# Side-chain replacements in a minibinder against a DUF4351 domain-containing protein

The target was a DUF4351 domain-containing protein from unclassified Candidatus Kentron.

Target sequence: MMSQFARDITKTARQEALREGMRQGMQQGMRQGVQQGMQQGMRQGVQQGMQRGRQEGEAGLLLRLLSYRFHPLPDEITQRIHTADPNTIEAWAARILDAKSLDEVFGE

Starting binder sequence: SLEELIERIIEAAFEVLDEIIKFFENPEKPVKENIKEVAEKHGVSILLVYLYAIAIAGEKGNEKAKEALEVLASDPVLRGMVELAIERAKEALA

Predicted complex (target, then binder):
Amino acid sequence: MMSQFARDITKTARQEALREGMRQGMQQGMRQGVQQGMQQGMRQGVQQGMQRGRQEGEAGLLLRLLSYRFHPLPDEITQRIHTADPNTIEAWAARILDAKSLDEVFGE
Amino acid sequence: SLEELIERIIEAAFEVLDEIIKFFENPEKPVKENIKEVAEKHGVSILLVYLYAIAIAGEKGNEKAKEALEVLASDPVLRGMVELAIERAKEALA
């Protein structure tokens, strides 16, 4: 299930990924037979890039925000954030400003 | 639409802006806030509300928010999203 952050980031990342894929496709689109494959390849590349960018962006933003108060973050915490589902990441994000400790962010 | 989503994120960001500024001015001290409720009211991501509030704080002159944005933008995954937030913060404050 996709978090609100993941949905919002997917829309933003989609715009950026489409622009980049389109530019690359236009450079190659002067070749015969690439036009139809370009359209399909751009859609597949955009879809894969948005999914991966969403997950990395979600984790990266949370990690950076946590680092302002709780640096250095243990490697375990970094891995935990990168493997968490989107709704869990949003729940942790809700606690960043008010938490007194890293344990309070994770609700443990 | 994307424009409507960004407008809602910015509205939410203004509602928590003072808390974001307090956080950057003294990050060791917890800041009481209700960002979850604000984000839910506007139907937007908490993390994007943070990002846009940081962008607005930076545009208003907060140096630590500017530094945070530079660090976030150095990550290729985040760069486009951060640049958009800064651009929209400038427009919202114009």
């Amino acid at each position: 299930m996709m978090s609100q952050f993941a949905r919002d980031i997917t829309k933003t990342a989609r715009q950026e990924a489409l622009r980049e894929g389109m530019r690359q496709g236009m450079q190659q689109g002067m070749r015969q037979g690439v036009q139809q494959g370009m359209q399909q390849g751009m859609r597949q590349g955009v879809q894969q890039g948005m999914q991966r960018g969403r997950q990395e962006g979600e984790a990266g933003l949370l990690l950076r925000l946590l680092s302002y108060r709780f640096h250095p973050l243990p490697d375990e915490i970094t891995q935990r954030i990168h493997t968490a589902d989107p709704n869990t990441i949003e729940a942790w994000a809700a606690r960043i400003l008010d938490a007194k400790s890293l344990d309070e962010v994770f609700g443990e | 639409s994307l424009e409507e989503l960004i407008e809602r994120i910015i509205e939410a960001a203004f509602e928590v802006l003072d808390e974001i500024i307090k956080f950057f001015e003294n990050p060791e001290k917890p800041v009481k806030e209700n960002i979850k409720e604000v984000a839910e009211k506007h139907g937007v991501s908490i993390l994007l509300v943070y990002l846009y509030a940081i962008a607005i704080a930076g545009e208003k002159g907060n140096e630590k928010a500017k530094e945070a944005l530079e660090v976030l933008a150095s990550d290729p995954v985040l760069r486009g999203m951060v640049e958009l937030a800064i651009e929209r913060a400038k427009e919202a404050l114009a």

All structures and binding outcomes described here came from computational prediction, and none was measured.

## The start of helix 3

The first candidate carried L48->D in binder helix 3, where the leucine had rested against target F5, D8 and I9. The calculation favored it over the starting design, and it became the incumbent, the design on which further replacements were made. The binder shifted its pose, and the aspartate formed a salt bridge with target R54. This charge pairing probably contributed, although its effect could not be separated from that of the shift.

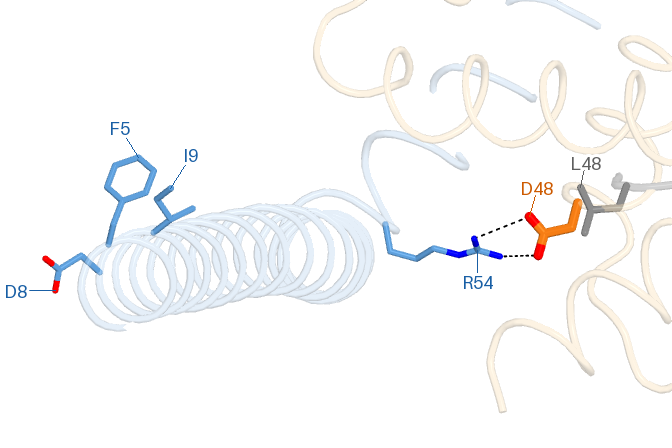
Binder L48->D with target F5, D8, I9 and R54, showing the old side chain in gray, the new one in orange and target residues in blue. Here and below, any dashes link polar atoms that lie close in one sampled model; the description keeps to bonds found in a majority of the models.

The replacement L47->Y altered the adjacent leucine, which contacted target E58, L61 and A93 and made a backbone hydrogen bond to target E90. Computed binding went down, so the leucine stayed. The tyrosine lay against target G57, E58 and L61 but no longer engaged A93 or E90, and binder S45 also lost its hydrogen bond to target E90. The ring may have been too large for the leucine's site.

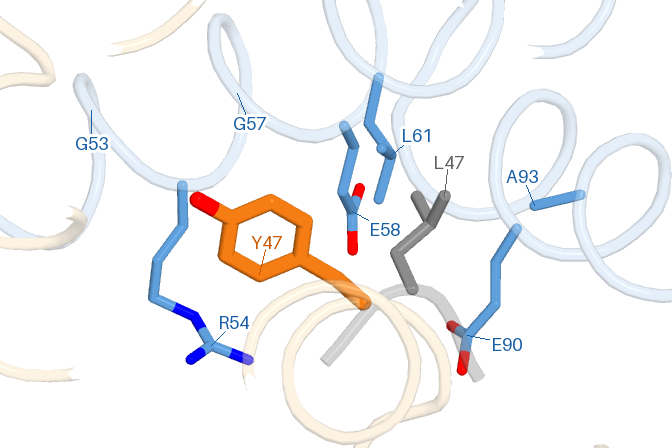
Binder L47->Y among target residues including G57, E58, L61, E90 and A93.

One helical turn along, Y50->I replaced a tyrosine that lay against target L65, A93 and L97 and hydrogen-bonded to the backbone of A93. The candidate scored about level with the incumbent and was not adopted. The isoleucine only grazed target L65 and A93, and the contacts did not explain why so much could be lost at no evident cost.

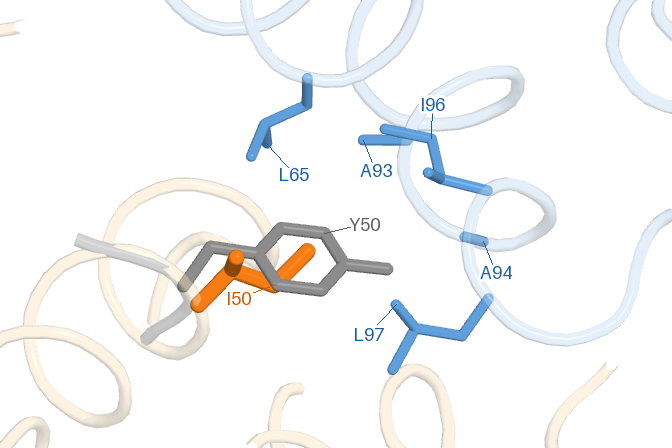
Binder Y50->I with target L65, A93, A94, I96 and L97.

At the same position, Y50->F removed only the hydroxyl, the group able to donate a hydrogen bond to the backbone of target A93. Predicted binding was again essentially unchanged, and tyrosine was retained. The phenylalanine contacted target L65, I96 and L97, while binder F23 also reached target I96. Together, the two variants suggested that the hydrogen bond was dispensable.

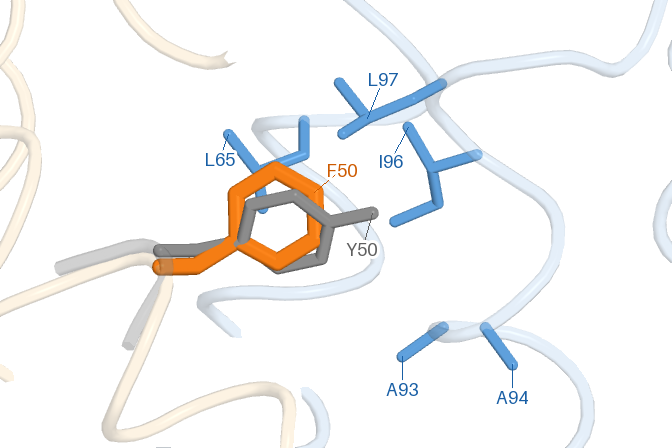
Binder Y50->F beside target L65, A93, A94, I96 and L97.

## Around target Y68 and along its helix

In binder helix 1, F24->R put a charged side chain in place of a phenylalanine that leaned on target Y68. The result was a large predicted loss, and the candidate was discarded. The arginine still touched Y68, but binder P30 lost contact with target K100, binder I46 parted from target A93, and binder D48 came close to the like-charged target E58. The penalty may therefore have reflected a disturbance spread across the interface.

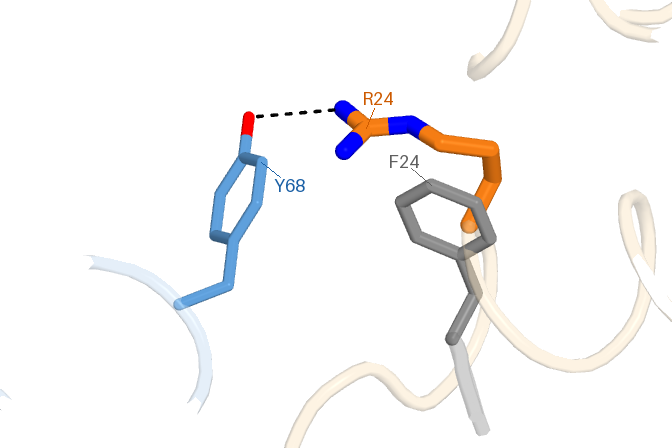
Binder F24->R next to target Y68.

The replacement A68->L enlarged a binder alanine in helix 4 that also touched target Y68. It was expected to enhance affinity and joined D48 in the incumbent. The leucine itself only brushed target R64 and L65, but helix 1 gained contacts: binder I20 with target L97, binder F23 with target I96, and a backbone hydrogen bond from binder F24 to target Y68. The benefit was possibly indirect, with the added bulk helping to seat that helix.

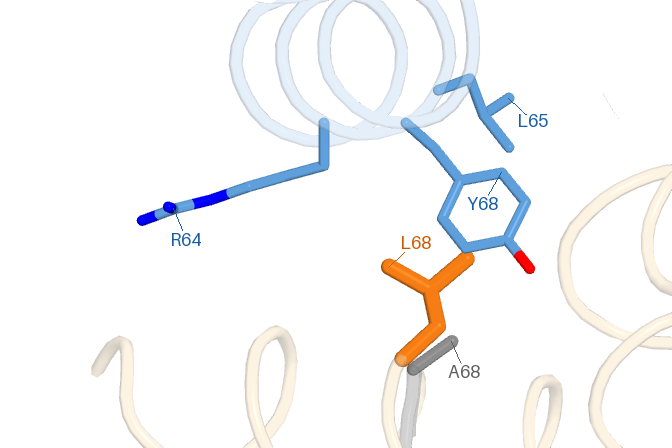
Binder A68->L with target R64, L65 and Y68.

In binder helix 5, L78->W exchanged a leucine lying over target G57 for tryptophan. This candidate scored below the incumbent and was set aside. The indole reached target L61 as well as G57, but the helix 1 contacts that had accompanied A68->L disappeared. A glycine lets a neighboring helix approach closely, and a bulky ring there may have shifted the binder at the expense of distant contacts.

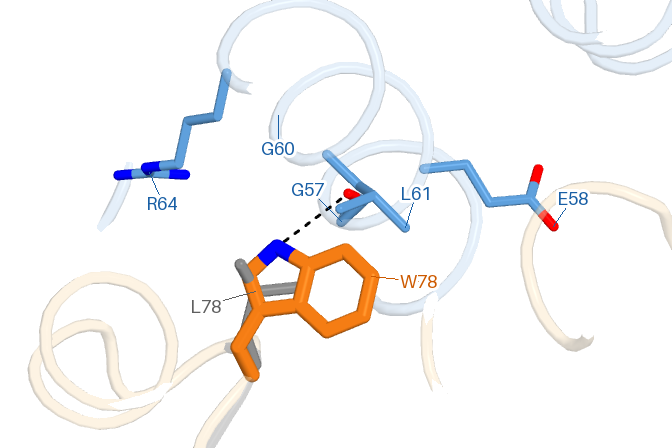
Binder L78->W with target G57, E58, G60, L61 and R64, the old binder superimposed on the new pose.

## Near target A94 to D98 and L65

The next candidate carried E33->S in the loop before binder helix 2, where the glutamate had contacted target L97. Computed binding went up, and the serine was carried forward. It kept the L97 contact and added a backbone hydrogen bond to target D98. Elsewhere, binder D75 formed a salt bridge with target R64, while the recently gained helix 1 contacts were lost, so those were evidently not essential. Removing a negative charge near the acidic D98 plausibly helped the loop settle.

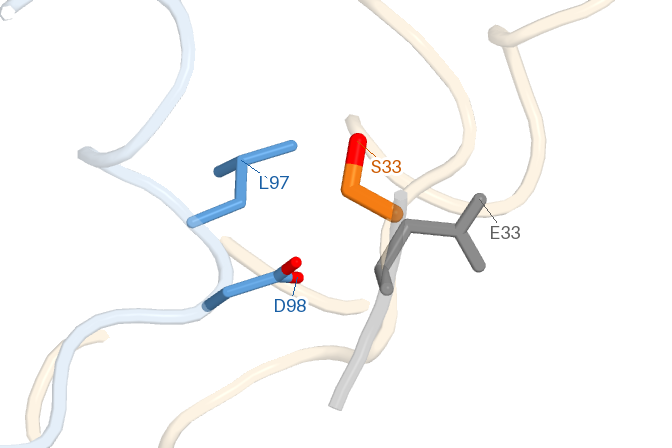
Binder E33->S alongside target L97 and D98.

In binder helix 3, I54->V shortened an isoleucine that made only glancing contact with target L65. The calculation disfavored the change, and isoleucine was kept. The valine had no persistent contact with the target. Since so little direct contact was at stake, the missing methyl group may have mattered for packing within the binder.

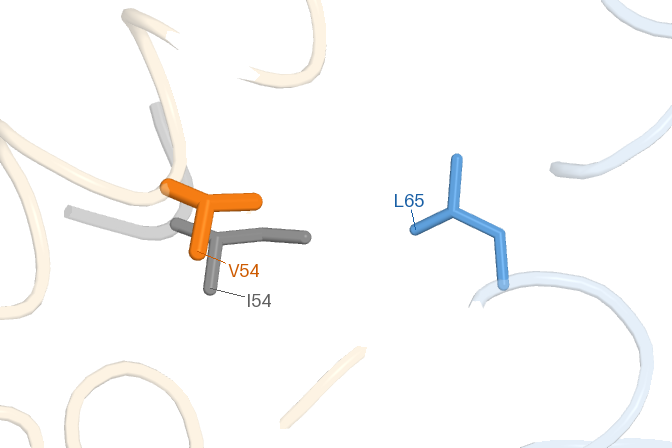
Binder I54->V near target L65.

The replacement K36->W placed an aromatic ring in binder helix 2, where the lysine had rested on target A94. There was neither a clear predicted gain nor a loss, and the incumbent stood. Despite its size, the tryptophan scarcely reached A94, suggesting that this position offered little additional surface to bury.

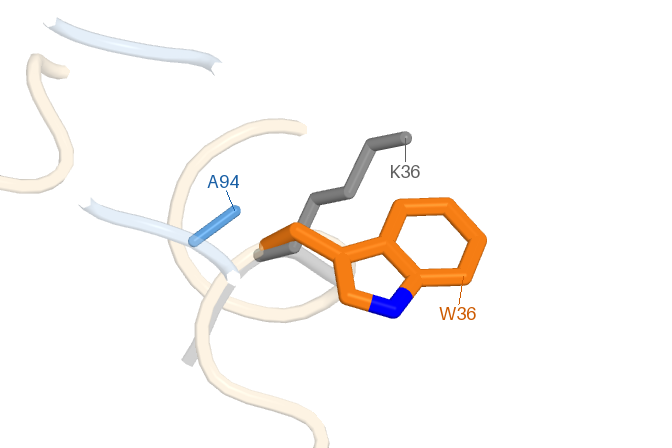
Binder K36->W with target A94.

## Polar positions flanking the core

Just before binder helix 3, S45->E replaced a serine that hydrogen-bonded to target R54 and E90. The candidate scored about the same as the incumbent and was not taken forward. The glutamate formed a salt bridge with R54 and touched E90, but its charge lay near those of target E58 and E90. Attraction and repulsion probably offset each other on this mixed patch.

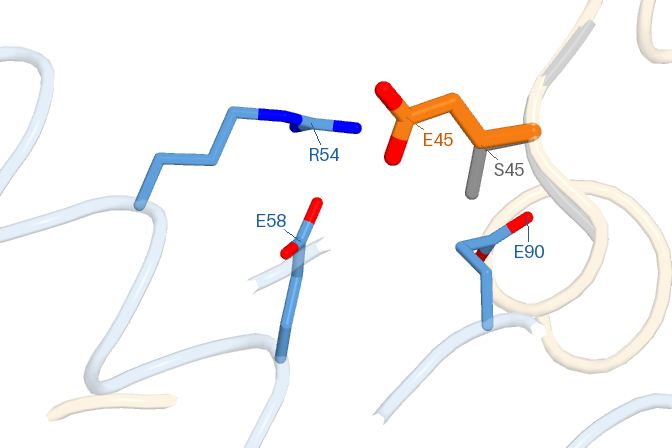
Binder S45->E with target R54, E58 and E90.

In binder helix 4, E67->K reversed the charge of a residue with no lasting target contact. Computed binding hardly moved, and the glutamate remained. The lysine likewise found no partner, consistent with a position outside the interface. The salt bridge between binder D75 and target R64 was lost without an apparent penalty.

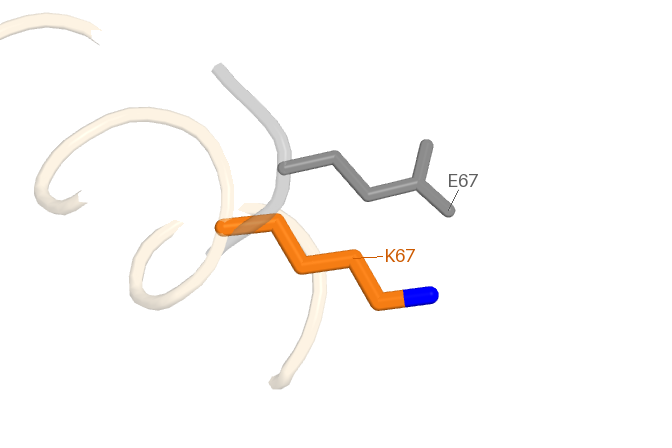
Binder E67->K, with no target residue near enough to be drawn.

## The target helix from R54 to Y68

The replacement F24->V introduced a small, branched side chain where the binder's phenylalanine lay against target Y68. It produced a predicted gain and entered the incumbent. The valine still touched Y68 and also made a backbone hydrogen bond to it, while binder I20 regained target L97 and binder F23 reached target L65 and I96. Considered with the arginine variant, this suggested that a compact, nonpolar residue allowed helix 1 to fit more closely.

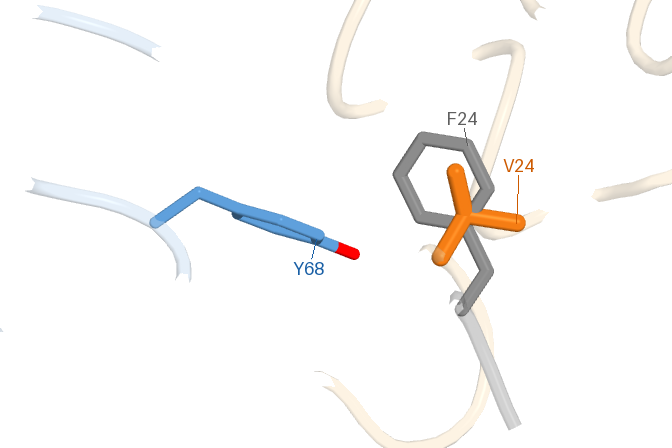
Binder F24->V next to target Y68.

With L68->F, a ring replaced the binder leucine in helix 4, which by then rested on target Y68. The calculation showed no clear preference, so leucine was retained. The phenylalanine spread across target R64, L65 and Y68, but binder P30 lost its packing against target D98, and binder Y50 against target I96. Bulk beyond that of leucine appeared to redistribute contacts without net benefit.

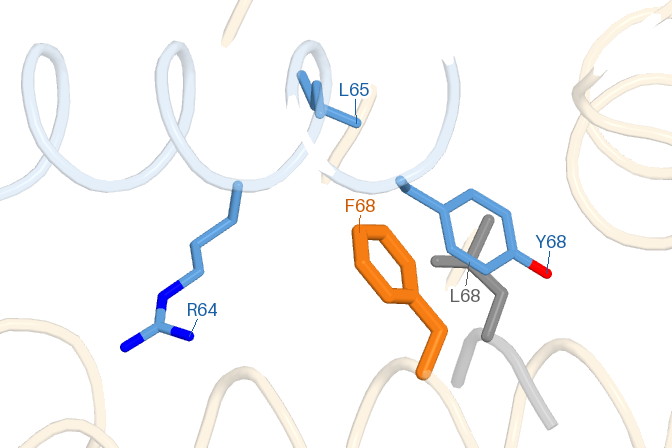
Binder L68->F with target R64, L65 and Y68.

In binder helix 3, L47->R brought a positive charge to a site where leucine nestled among target E58, L61, L62 and A93. The change was expected to reduce affinity and was rejected. The arginine touched E58 and L61 without forming a salt bridge, and the links from binder S45 to target E90 and from binder D48 to target R54 were lost. As with tyrosine, a larger and more polar side chain seemed to fit poorly and to unsettle its neighbors.

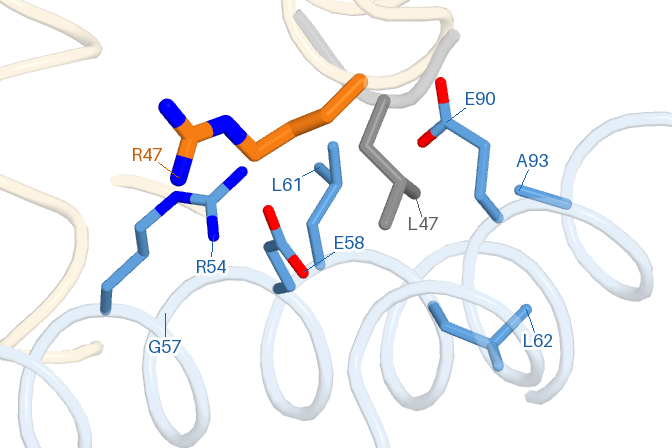
Binder L47->R among target residues including R54, E58, L61, L62, E90 and A93.

In the loop after binder helix 4, D75->E lengthened an aspartate that both lay against target R64 and formed a salt bridge with it. Predicted affinity stayed about the same, and the aspartate was kept. The glutamate preserved the salt bridge, presumably because the flexible arginine could accommodate either length.

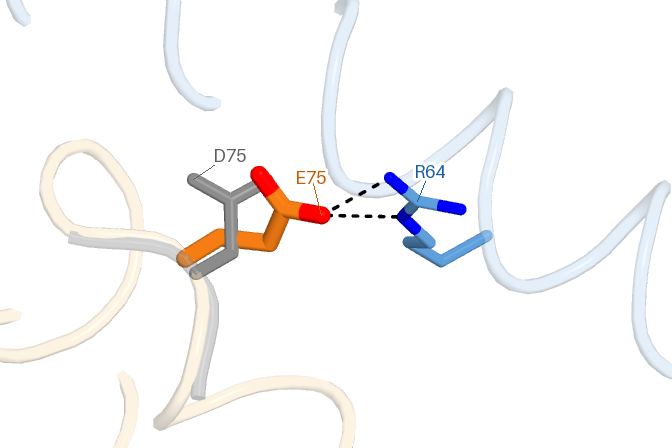
Binder D75->E with target R64.

## The interface as a whole

The best design combined L48->D, A68->L, E33->S and F24->V. It scored far above the starting design, and its interface was predicted with confidence.

Final binder sequence: SLEELIERIIEAAFEVLDEIIKFVENPEKPVKSNIKEVAEKHGVSILDVYLYAIAIAGEKGNEKAKELLEVLASDPVLRGMVELAIERAKEALA

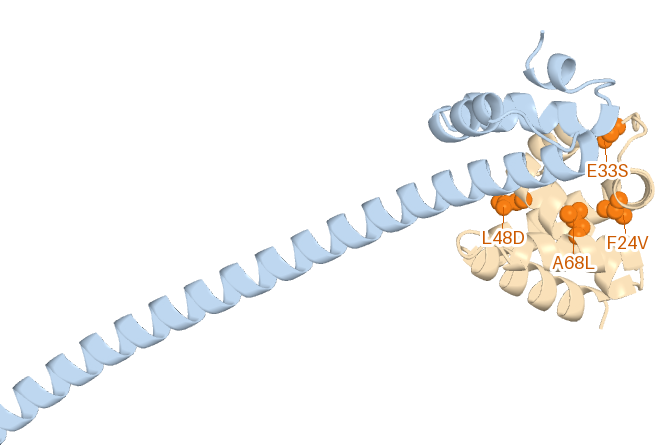
The final complex, with the target in pale blue, the binder in pale orange and the side chains that differ from the start as orange spheres.

The predictions favored a binder that covered the nonpolar surface formed by target L61, L62, L65, Y68, A93, I96 and L97. Binder F23, I46, L47 and Y50 supplied much of this packing, with binder L72 and L78 extending it along the target helix bearing L61. The binder loop from P27 to V31 added backbone hydrogen bonds to target R69, L97 and D98. Of these positions, only 47, 50 and 78 were varied, so the roles of the others rested on modelled contacts alone.

Within and around this core, the calculations preferred aliphatic side chains of moderate size: valine at binder position 24, leucine at 47 and 78, and isoleucine at 54. Position 68 did better with leucine than with alanine and accepted phenylalanine equally, while position 50 tolerated tyrosine, phenylalanine or isoleucine. At the margins, the predictions favored aspartate at 48, opposite target R54, and serine over glutamate at 33, near target D98. The replacements tried at binder positions 36, 45, 67 and 75 made little difference.

The changes to avoid, according to the predictions, were tyrosine or arginine at binder position 47, tryptophan at 78, valine at 54 and, above all, arginine at 24.